The starting design is a 120-residue nanobody set against an archaeal AsnC/Lrp ligand-binding domain protein, with all three CDRs and part of its framework lying on a largely hydrophobic strand surface. Numbering runs sequentially along each chain, not by an antibody scheme. All structures and effects here are computed, and none has been confirmed by experiment.

Target: MVIGITMVKVVHGQERSVYCSIKGKDGILDVYHIFGEYDFFVVLQAEGLVKLSELMENIQETHNVVLARTILVGWDSGLQEHPAAKAQV

Starting nanobody: QVQLQESGGGLVQPGGSLRLSCAASGSSVSPLLMGWYRQDPGKGRELVALITKSGRISYAGSVKGRFTISRDNAKNTVYLEMSSLKPEDTAVYYCNALAEVEDGIFGQFWGQGTQVTVSS

Structure prediction before any mutation:
Amino acid sequence: MVIGITMVKVVHGQERSVYCSIKGKDGILDVYHIFGEYDFFVVLQAEGLVKLSELMENIQETHNVVLARTILVGWDSGLQEHPAAKAQV
Amino acid sequence: QVQLQESGGGLVQPGGSLRLSCAASGSSVSPLLMGWYRQDPGKGRELVALITKSGRISYAGSVKGRFTISRDNAKNTVYLEMSSLKPEDTAVYYCNALAEVEDGIFGQFWGQGTQVTVSS
Repeated sequence: MVIGITMVKVVHGQERSVYCSIKGKDGILDVYHIFGEYDFFVVLQAEGLVKLSELMENIQETHNVVLARTILVGWDSGLQEHPAAKAQV
Repeated sequence: QVQLQESGGGLVQPGGSLRLSCAASGSSVSPLLMGWYRQDPGKGRELVALITKSGRISYAGSVKGRFTISRDNAKNTVYLEMSSLKPEDTAVYYCNALAEVEDGIFGQFWGQGTQVTVSS
């Protein structure tokens, strides 16, 4: 199981519509409204990286999504350095 | 800056229980996401359990039914109740938090890790 973080910018005025669309998808753990460049902070969970990638693409293709930027967190292998992920905009 | 302070690790017999705690501190931080990862010798760091600020929870399959995650948002503290511990649960357990540090800027933060050893 893997966790992903996606920040989503939506068409102005469509925030509620996009929230409902994203919240209803399988693999969405939680969705937060945020301030700044992006409108939503979306927590994703999936059984593996392939499924996570499919979910990320589905979010980017959602109607009225302008931009989605995804940052992977928290499942790296072995002795490899964890992604020192600051979620940067 | 966010600082994570872990406690509760140790040595326990198989079938035993431990409770891990981790408090997030720092200026004006309210983590959106807190959880626990563990690292086996020679393997990658894996998710154990994760809890969102709204209380949504995810567990690794290997710990479902044995481990319970909870959080106290007022204290920015996450807990892991571990029961029915097995030798396979032996690892360094890391607290993890994801928090907004400035508008639209998020940081991922790690504790120093706490050793859990399950040995007969």

The nanobody's L32, L98 and F106 gather around target F41, while L47 and L50 cover target I3. In CDR2, T52 and S54 hydrogen-bond to target D30, and S58 to target Q45. In CDR3, G104 pairs its backbone with that of target F35. Each mutant below carries substitutions in the nanobody and is compared with the parent sequence, the best design up to that point.

L50S+T52Q is expected to hurt. In the parent, L50 covers target I3, and T52 fits against target L29 and D30, but the mutant has no reliable placement. Serine offers less hydrophobic surface and glutamine needs more room, so either could be responsible.

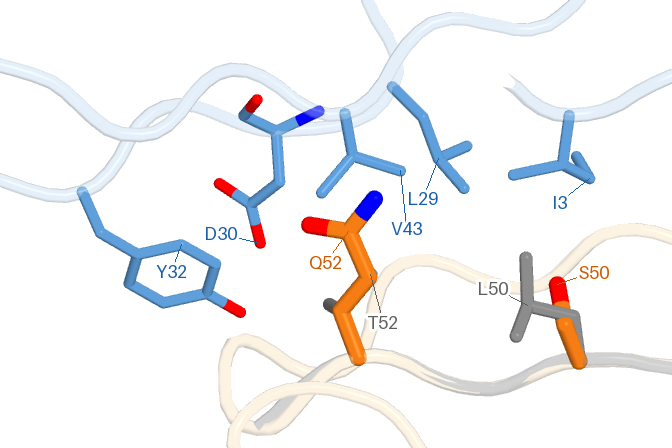
L50S+T52Q overlaid on the parent's pose near target I3, L29 and D30, with old side chains gray, new ones orange and target residues blue. Each close-up shows one of several predicted models, with close polar atoms joined by dashes; the text counts only contacts that most of the models share.

T52F alone is also disfavored by the calculation and leaves the binding mode uncertain. Phenylalanine replaces the hydroxyl that bonds to target D30 with a bulky ring, which probably suits neither the space nor the neighboring carboxylate.

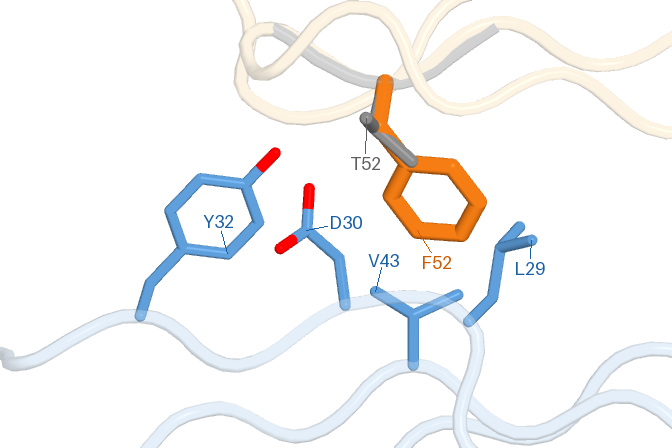
T52F overlaid on the parent's pose beside target L29, D30 and Y32.

S58R is predicted to bind more weakly. The parent's serine hydrogen-bonds to target Q45, whereas the arginine mutant finds no convincing pose. A long, charged side chain may be hard to accommodate at this CDR2 position.

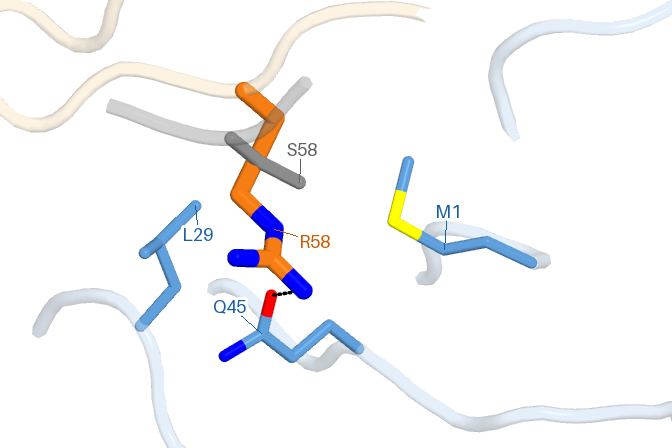
S58R near target M1, L29 and Q45.

The calculation disfavors S58L as well, again without a dependable complex. Leucine might seem suited to nearby target I3 and L29, but the same result from charged and nonpolar replacements suggests a problem of size.

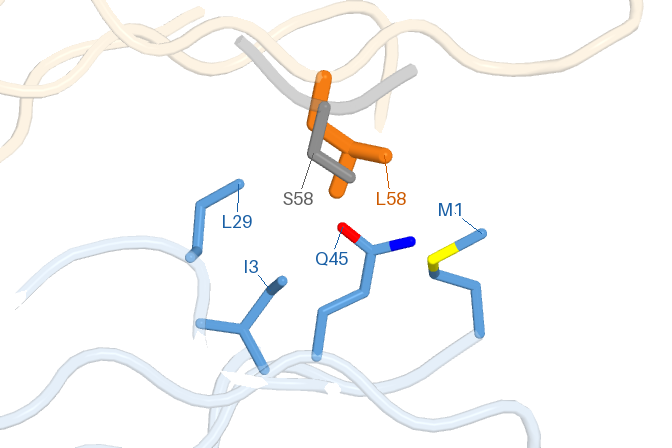
S58L among target M1, I3, L29 and Q45.

T52I+S54Y is expected to hurt. Both original CDR2 residues offer short hydroxyl side chains to target D30, and with both replaced the nanobody cannot be placed with confidence. Lost hydrogen bonding or added bulk could explain this, and the two substitutions cannot be judged separately.

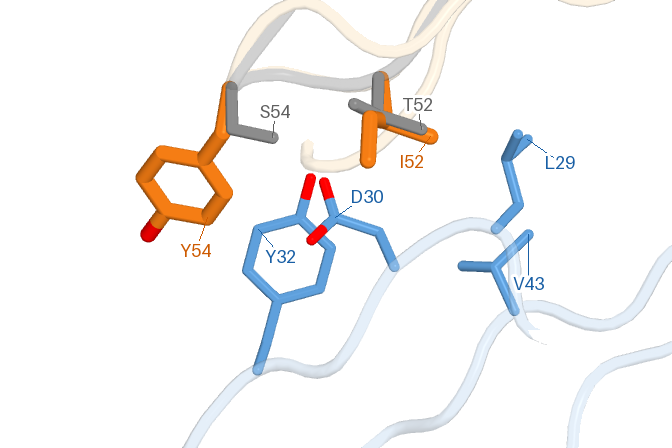
T52I+S54Y overlaid on the parent's pose by target L29, D30 and Y32.

S58D is predicted to weaken binding and yields no trustworthy pose. Aspartate could in principle accept a hydrogen bond from target Q45, but it is larger than serine and brings a charge into partly nonpolar surroundings.

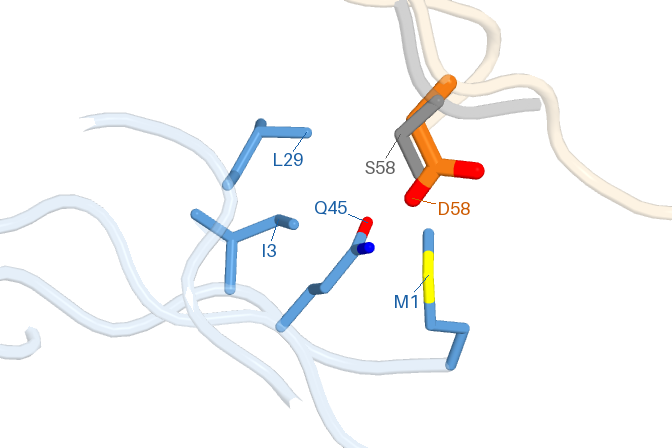
S58D with target M1, I3, L29 and Q45.

G107F is expected to help. The CDR3 glycine has no consistent contact with the target, while the new ring rests on A84 in the target's C-terminal tail. The gain plausibly comes from covering additional nonpolar surface. This mutant becomes the parent sequence.

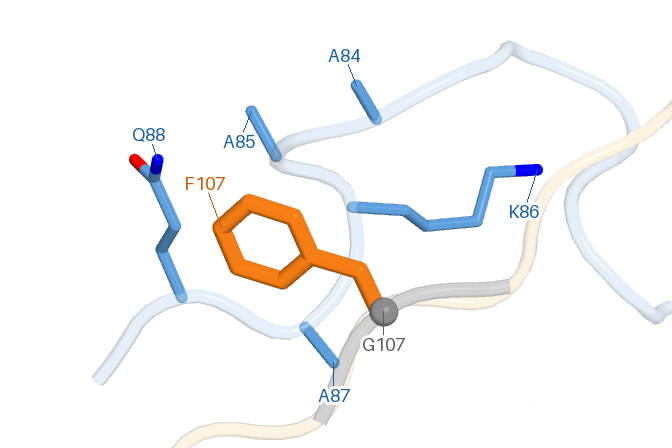
G107F alongside target residues A84 through Q88.

Q108L+F109I is disfavored by the calculation. In the current parent, Q108 hydrogen-bonds to the backbone of target G74, and F109 lies against target A84. Leucine settles for nonpolar contact with target V73, and isoleucine makes no lasting contact. The nanobody shifts, with framework L47 gaining contact with target G74 and a backbone bond to target W75, while CDR1 L33 leaves target V43. The new contacts apparently do not make up for the old.

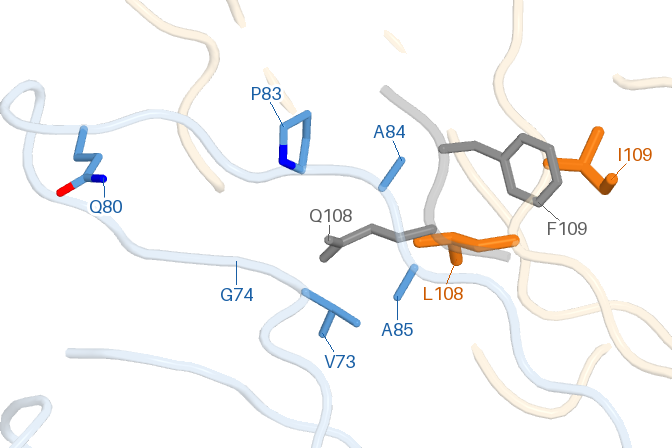
Q108L+F109I near target V73, G74 and A84.

S54R+L98I is predicted to bind much more tightly. Where serine hydrogen-bonds to target D30, arginine forms a salt bridge with it, bonds to the backbone of target V31 and lies against target Y32, to which its own backbone also bonds. In CDR3, I98 keeps leucine's contacts with target I5 and F41 and adds target V73. Charge pairing and fuller hydrophobic packing are both plausible contributors, and both substitutions are carried forward.

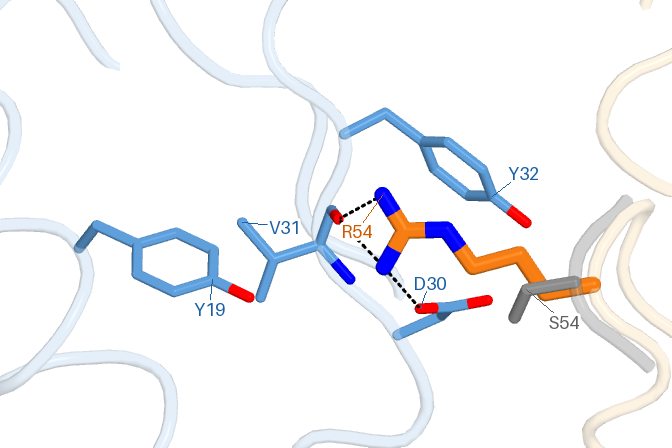
S54R beside target D30, V31 and Y32.

S58A leaves predicted binding about the same, and the parent is kept. Alanine gives up the hydrogen bond to target Q45 and only grazes that residue and target I3 and L29. The bond therefore appears dispensable, and staying small seems to matter more.

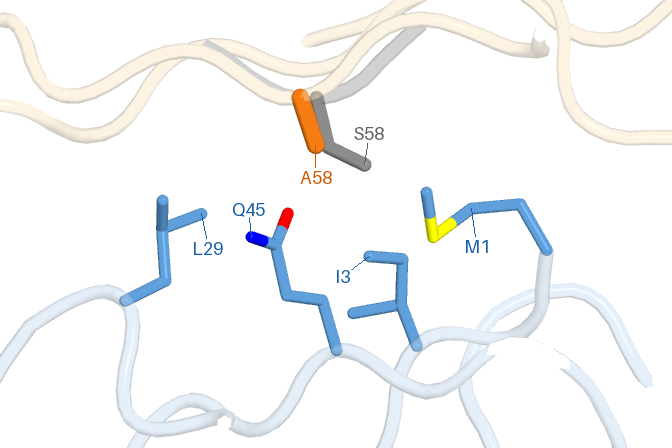
S58A near target I3, L29 and Q45.

D103S is essentially neutral in the calculation and is not adopted. The CDR3 aspartate rests on target F35, whereas serine only skims target F35 and G36, and Q108 picks up contact with target L79. The negative charge does not seem to be needed.

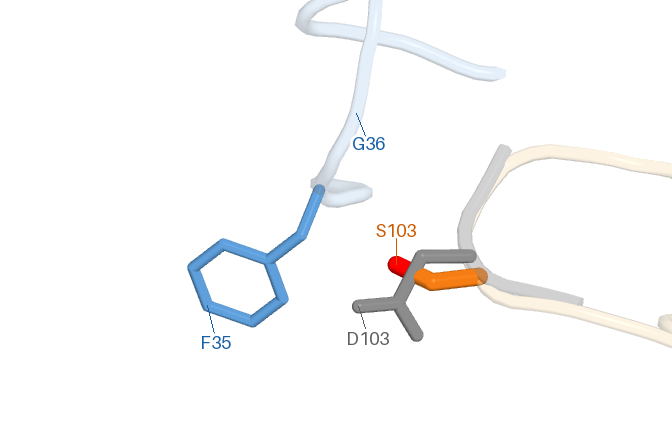
D103S next to target F35 and G36.

T52Y+G104D is expected to hurt severely, and no credible pose remains. In this parent, T52 hydrogen-bonds to target D30 and Y32, and G104 pairs with the backbone of target F35. Tyrosine may crowd the first site despite its hydroxyl, and aspartate may restrict the loop at the second.

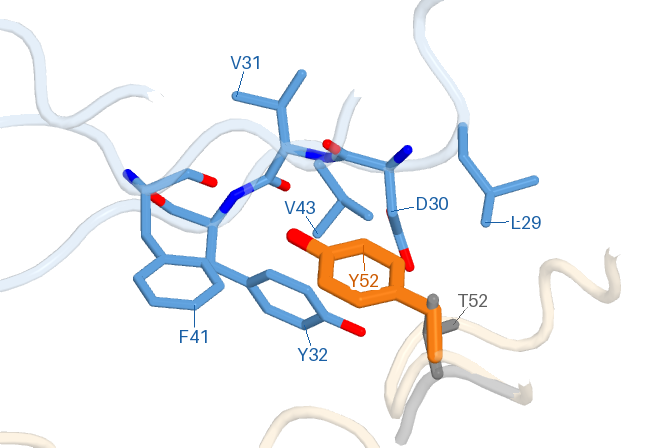
T52Y overlaid on the parent's pose near target L29, D30 and Y32.

R56M+N96S is strongly disfavored and likewise leaves the complex unresolved. R56 lies across target L29 and D30, while N96 in CDR3 only brushes target V73. Removing a positive charge near D30 could matter, as could a change in support for CDR3, but the contacts do not settle the cause.

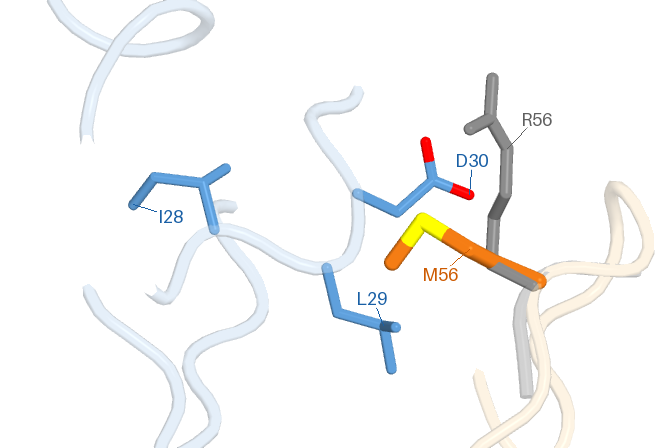
R56M overlaid on the parent's pose by target I28, L29 and D30.

Y59F is expected to make little difference, so tyrosine stays. Either ring makes only glancing contact with target M1, suggesting that this CDR2 hydroxyl does little at the interface.

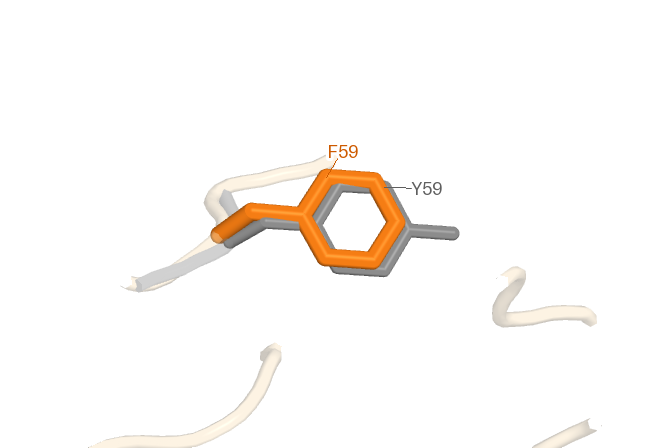
Y59F, with no target residue close enough to be drawn.

G104P is predicted to bind far more weakly. The backbone hydrogen bond to target F35 disappears, leaving proline in faint contact with target F35 and G36. Proline has no amide hydrogen and restricts backbone angles, so the loop probably depends on a close approach that glycine allows.

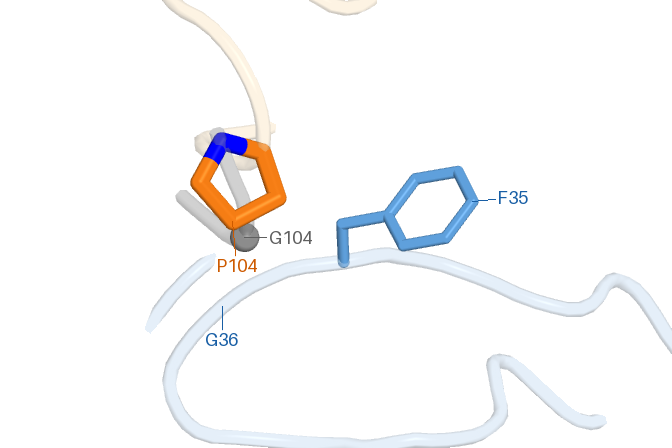
G104P beside target F35 and G36.

The calculation strongly disfavors L33F. This CDR1 leucine sits on target F41 and V43 in the parent, and the mutant has no well-defined placement. Both side chains are hydrophobic, so the likely difficulty is fitting a larger, rigid ring into the middle of the interface.

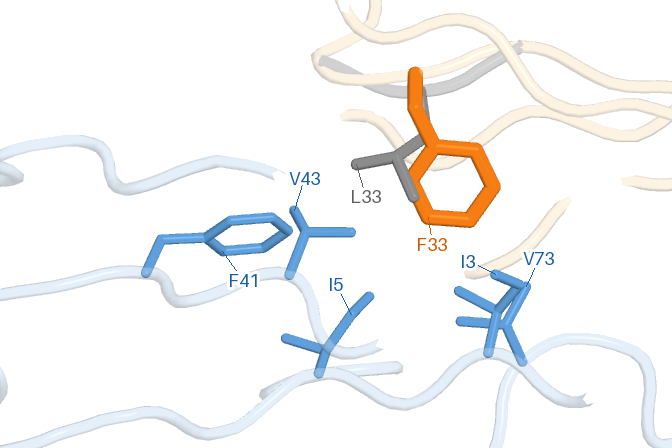
L33F overlaid on the parent's pose among target I3, I5, F41, V43 and V73.

L32I+I98A is expected to hurt substantially. The nanobody's I32 keeps leucine's contacts with target Y32 and F41, but A98 loses target F41 and V73 and scarcely reaches target I5. The pose moves, L33 and Y37 lose packing, and T52 loses its bond to target Y32, although K53 and Q108 gain contacts. A cavity at position 98 is the natural suspect, but the substitutions are not tested apart.

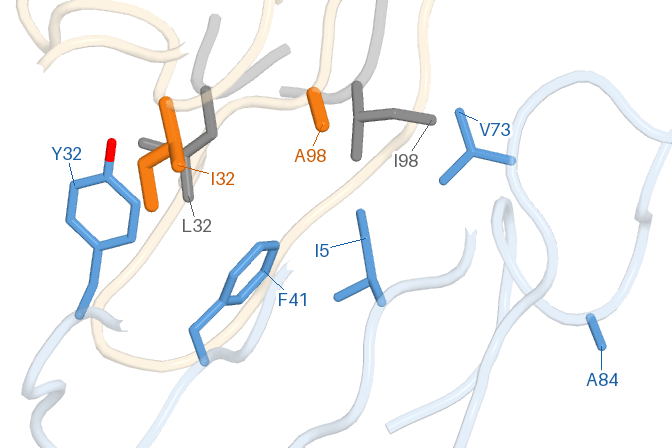
L32I+I98A near target I5, Y32, F41 and V73.

K53S is predicted to bind more tightly. In the parent, this CDR2 lysine bonds to target Y32 only through its backbone, and serine keeps that bond while adding one from its hydroxyl. T52 and the R54 backbone give up their bonds to target Y32, so the benefit may lie in a better arrangement of the network. The substitution joins the parent sequence.

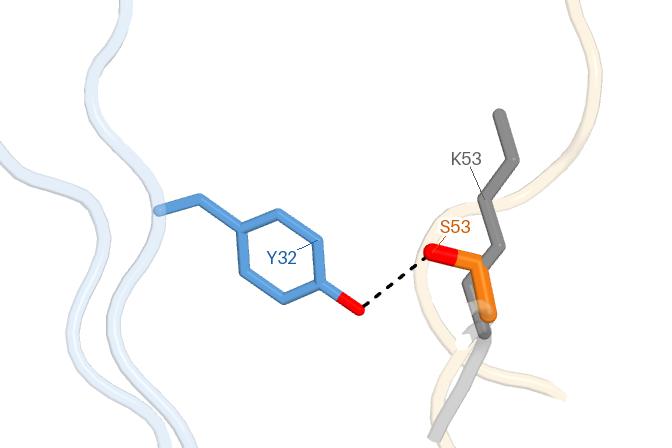
K53S beside target Y32.

S58N is strongly disfavored by the calculation. Asparagine preserves the hydrogen bond to target Q45 and adds contact with target I3, but the nanobody shifts. Framework Y37 loses its bond to the target V73 backbone and its packing on target G74, and Q108 loses its bond to the G74 backbone. Even modest extra bulk here seems to dislodge contacts elsewhere.

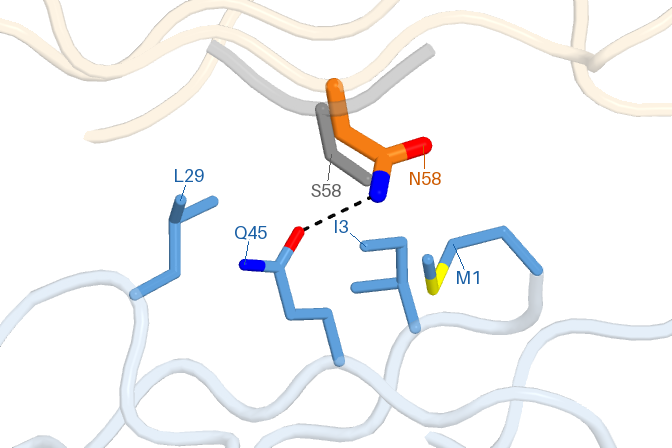
S58N among target M1, I3, L29 and Q45.

The best design overall is K53S+S54R+L98I+G107F, which has a confidently modelled interface and is predicted to bind much more tightly than the starting nanobody.

Final nanobody: QVQLQESGGGLVQPGGSLRLSCAASGSSVSPLLMGWYRQDPGKGRELVALITSRGRISYAGSVKGRFTISRDNAKNTVYLEMSSLKPEDTAVYYCNAIAEVEDGIFFQFWGQGTQVTVSS

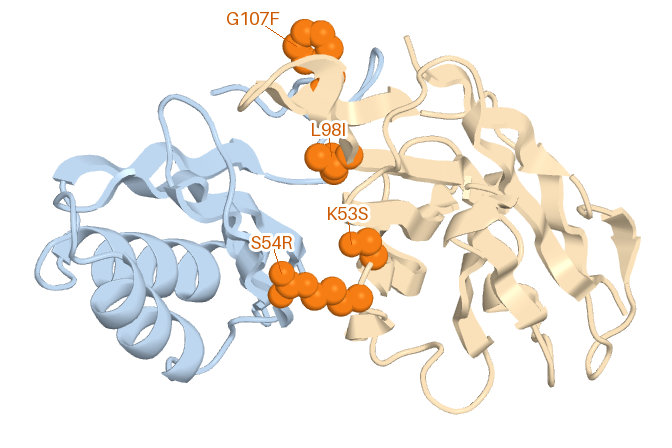
The final complex, with the target pale blue, the nanobody pale orange and the substituted side chains as orange spheres.

The predictions favor a binder that covers the target's I3, I5, F41, V43 and V73 with closely fitted aliphatic side chains, here L32, L33, L47, L50 and I98, with F106 reaching target M7, I34 and F41. Around target D30 and Y32 they favor small hydroxyl residues at 52 and 53, and arginine at 54, whose gain is seen only together with I98. R56 remains beside target D30 despite the like charge of nearby target K23. Toward the target's C-terminus, Y37 and Q108 bond to the backbone of target V73 and G74, while framework R45 forms a salt bridge with target D76 and W110 packs alongside. Phenylalanine is preferred to glycine at 107, although its contact with target A84 is not prominent in the final model.

The calculations argue for keeping glycine at 104 to pair with the target F35 backbone, and serine or alanine at 58. They argue against larger residues at 33, 52 and 58 and, less directly, against shrinking 98 or replacing Q108 and F109 together. Positions 59 and 103 tolerate the substitutions tried, with no predicted gain.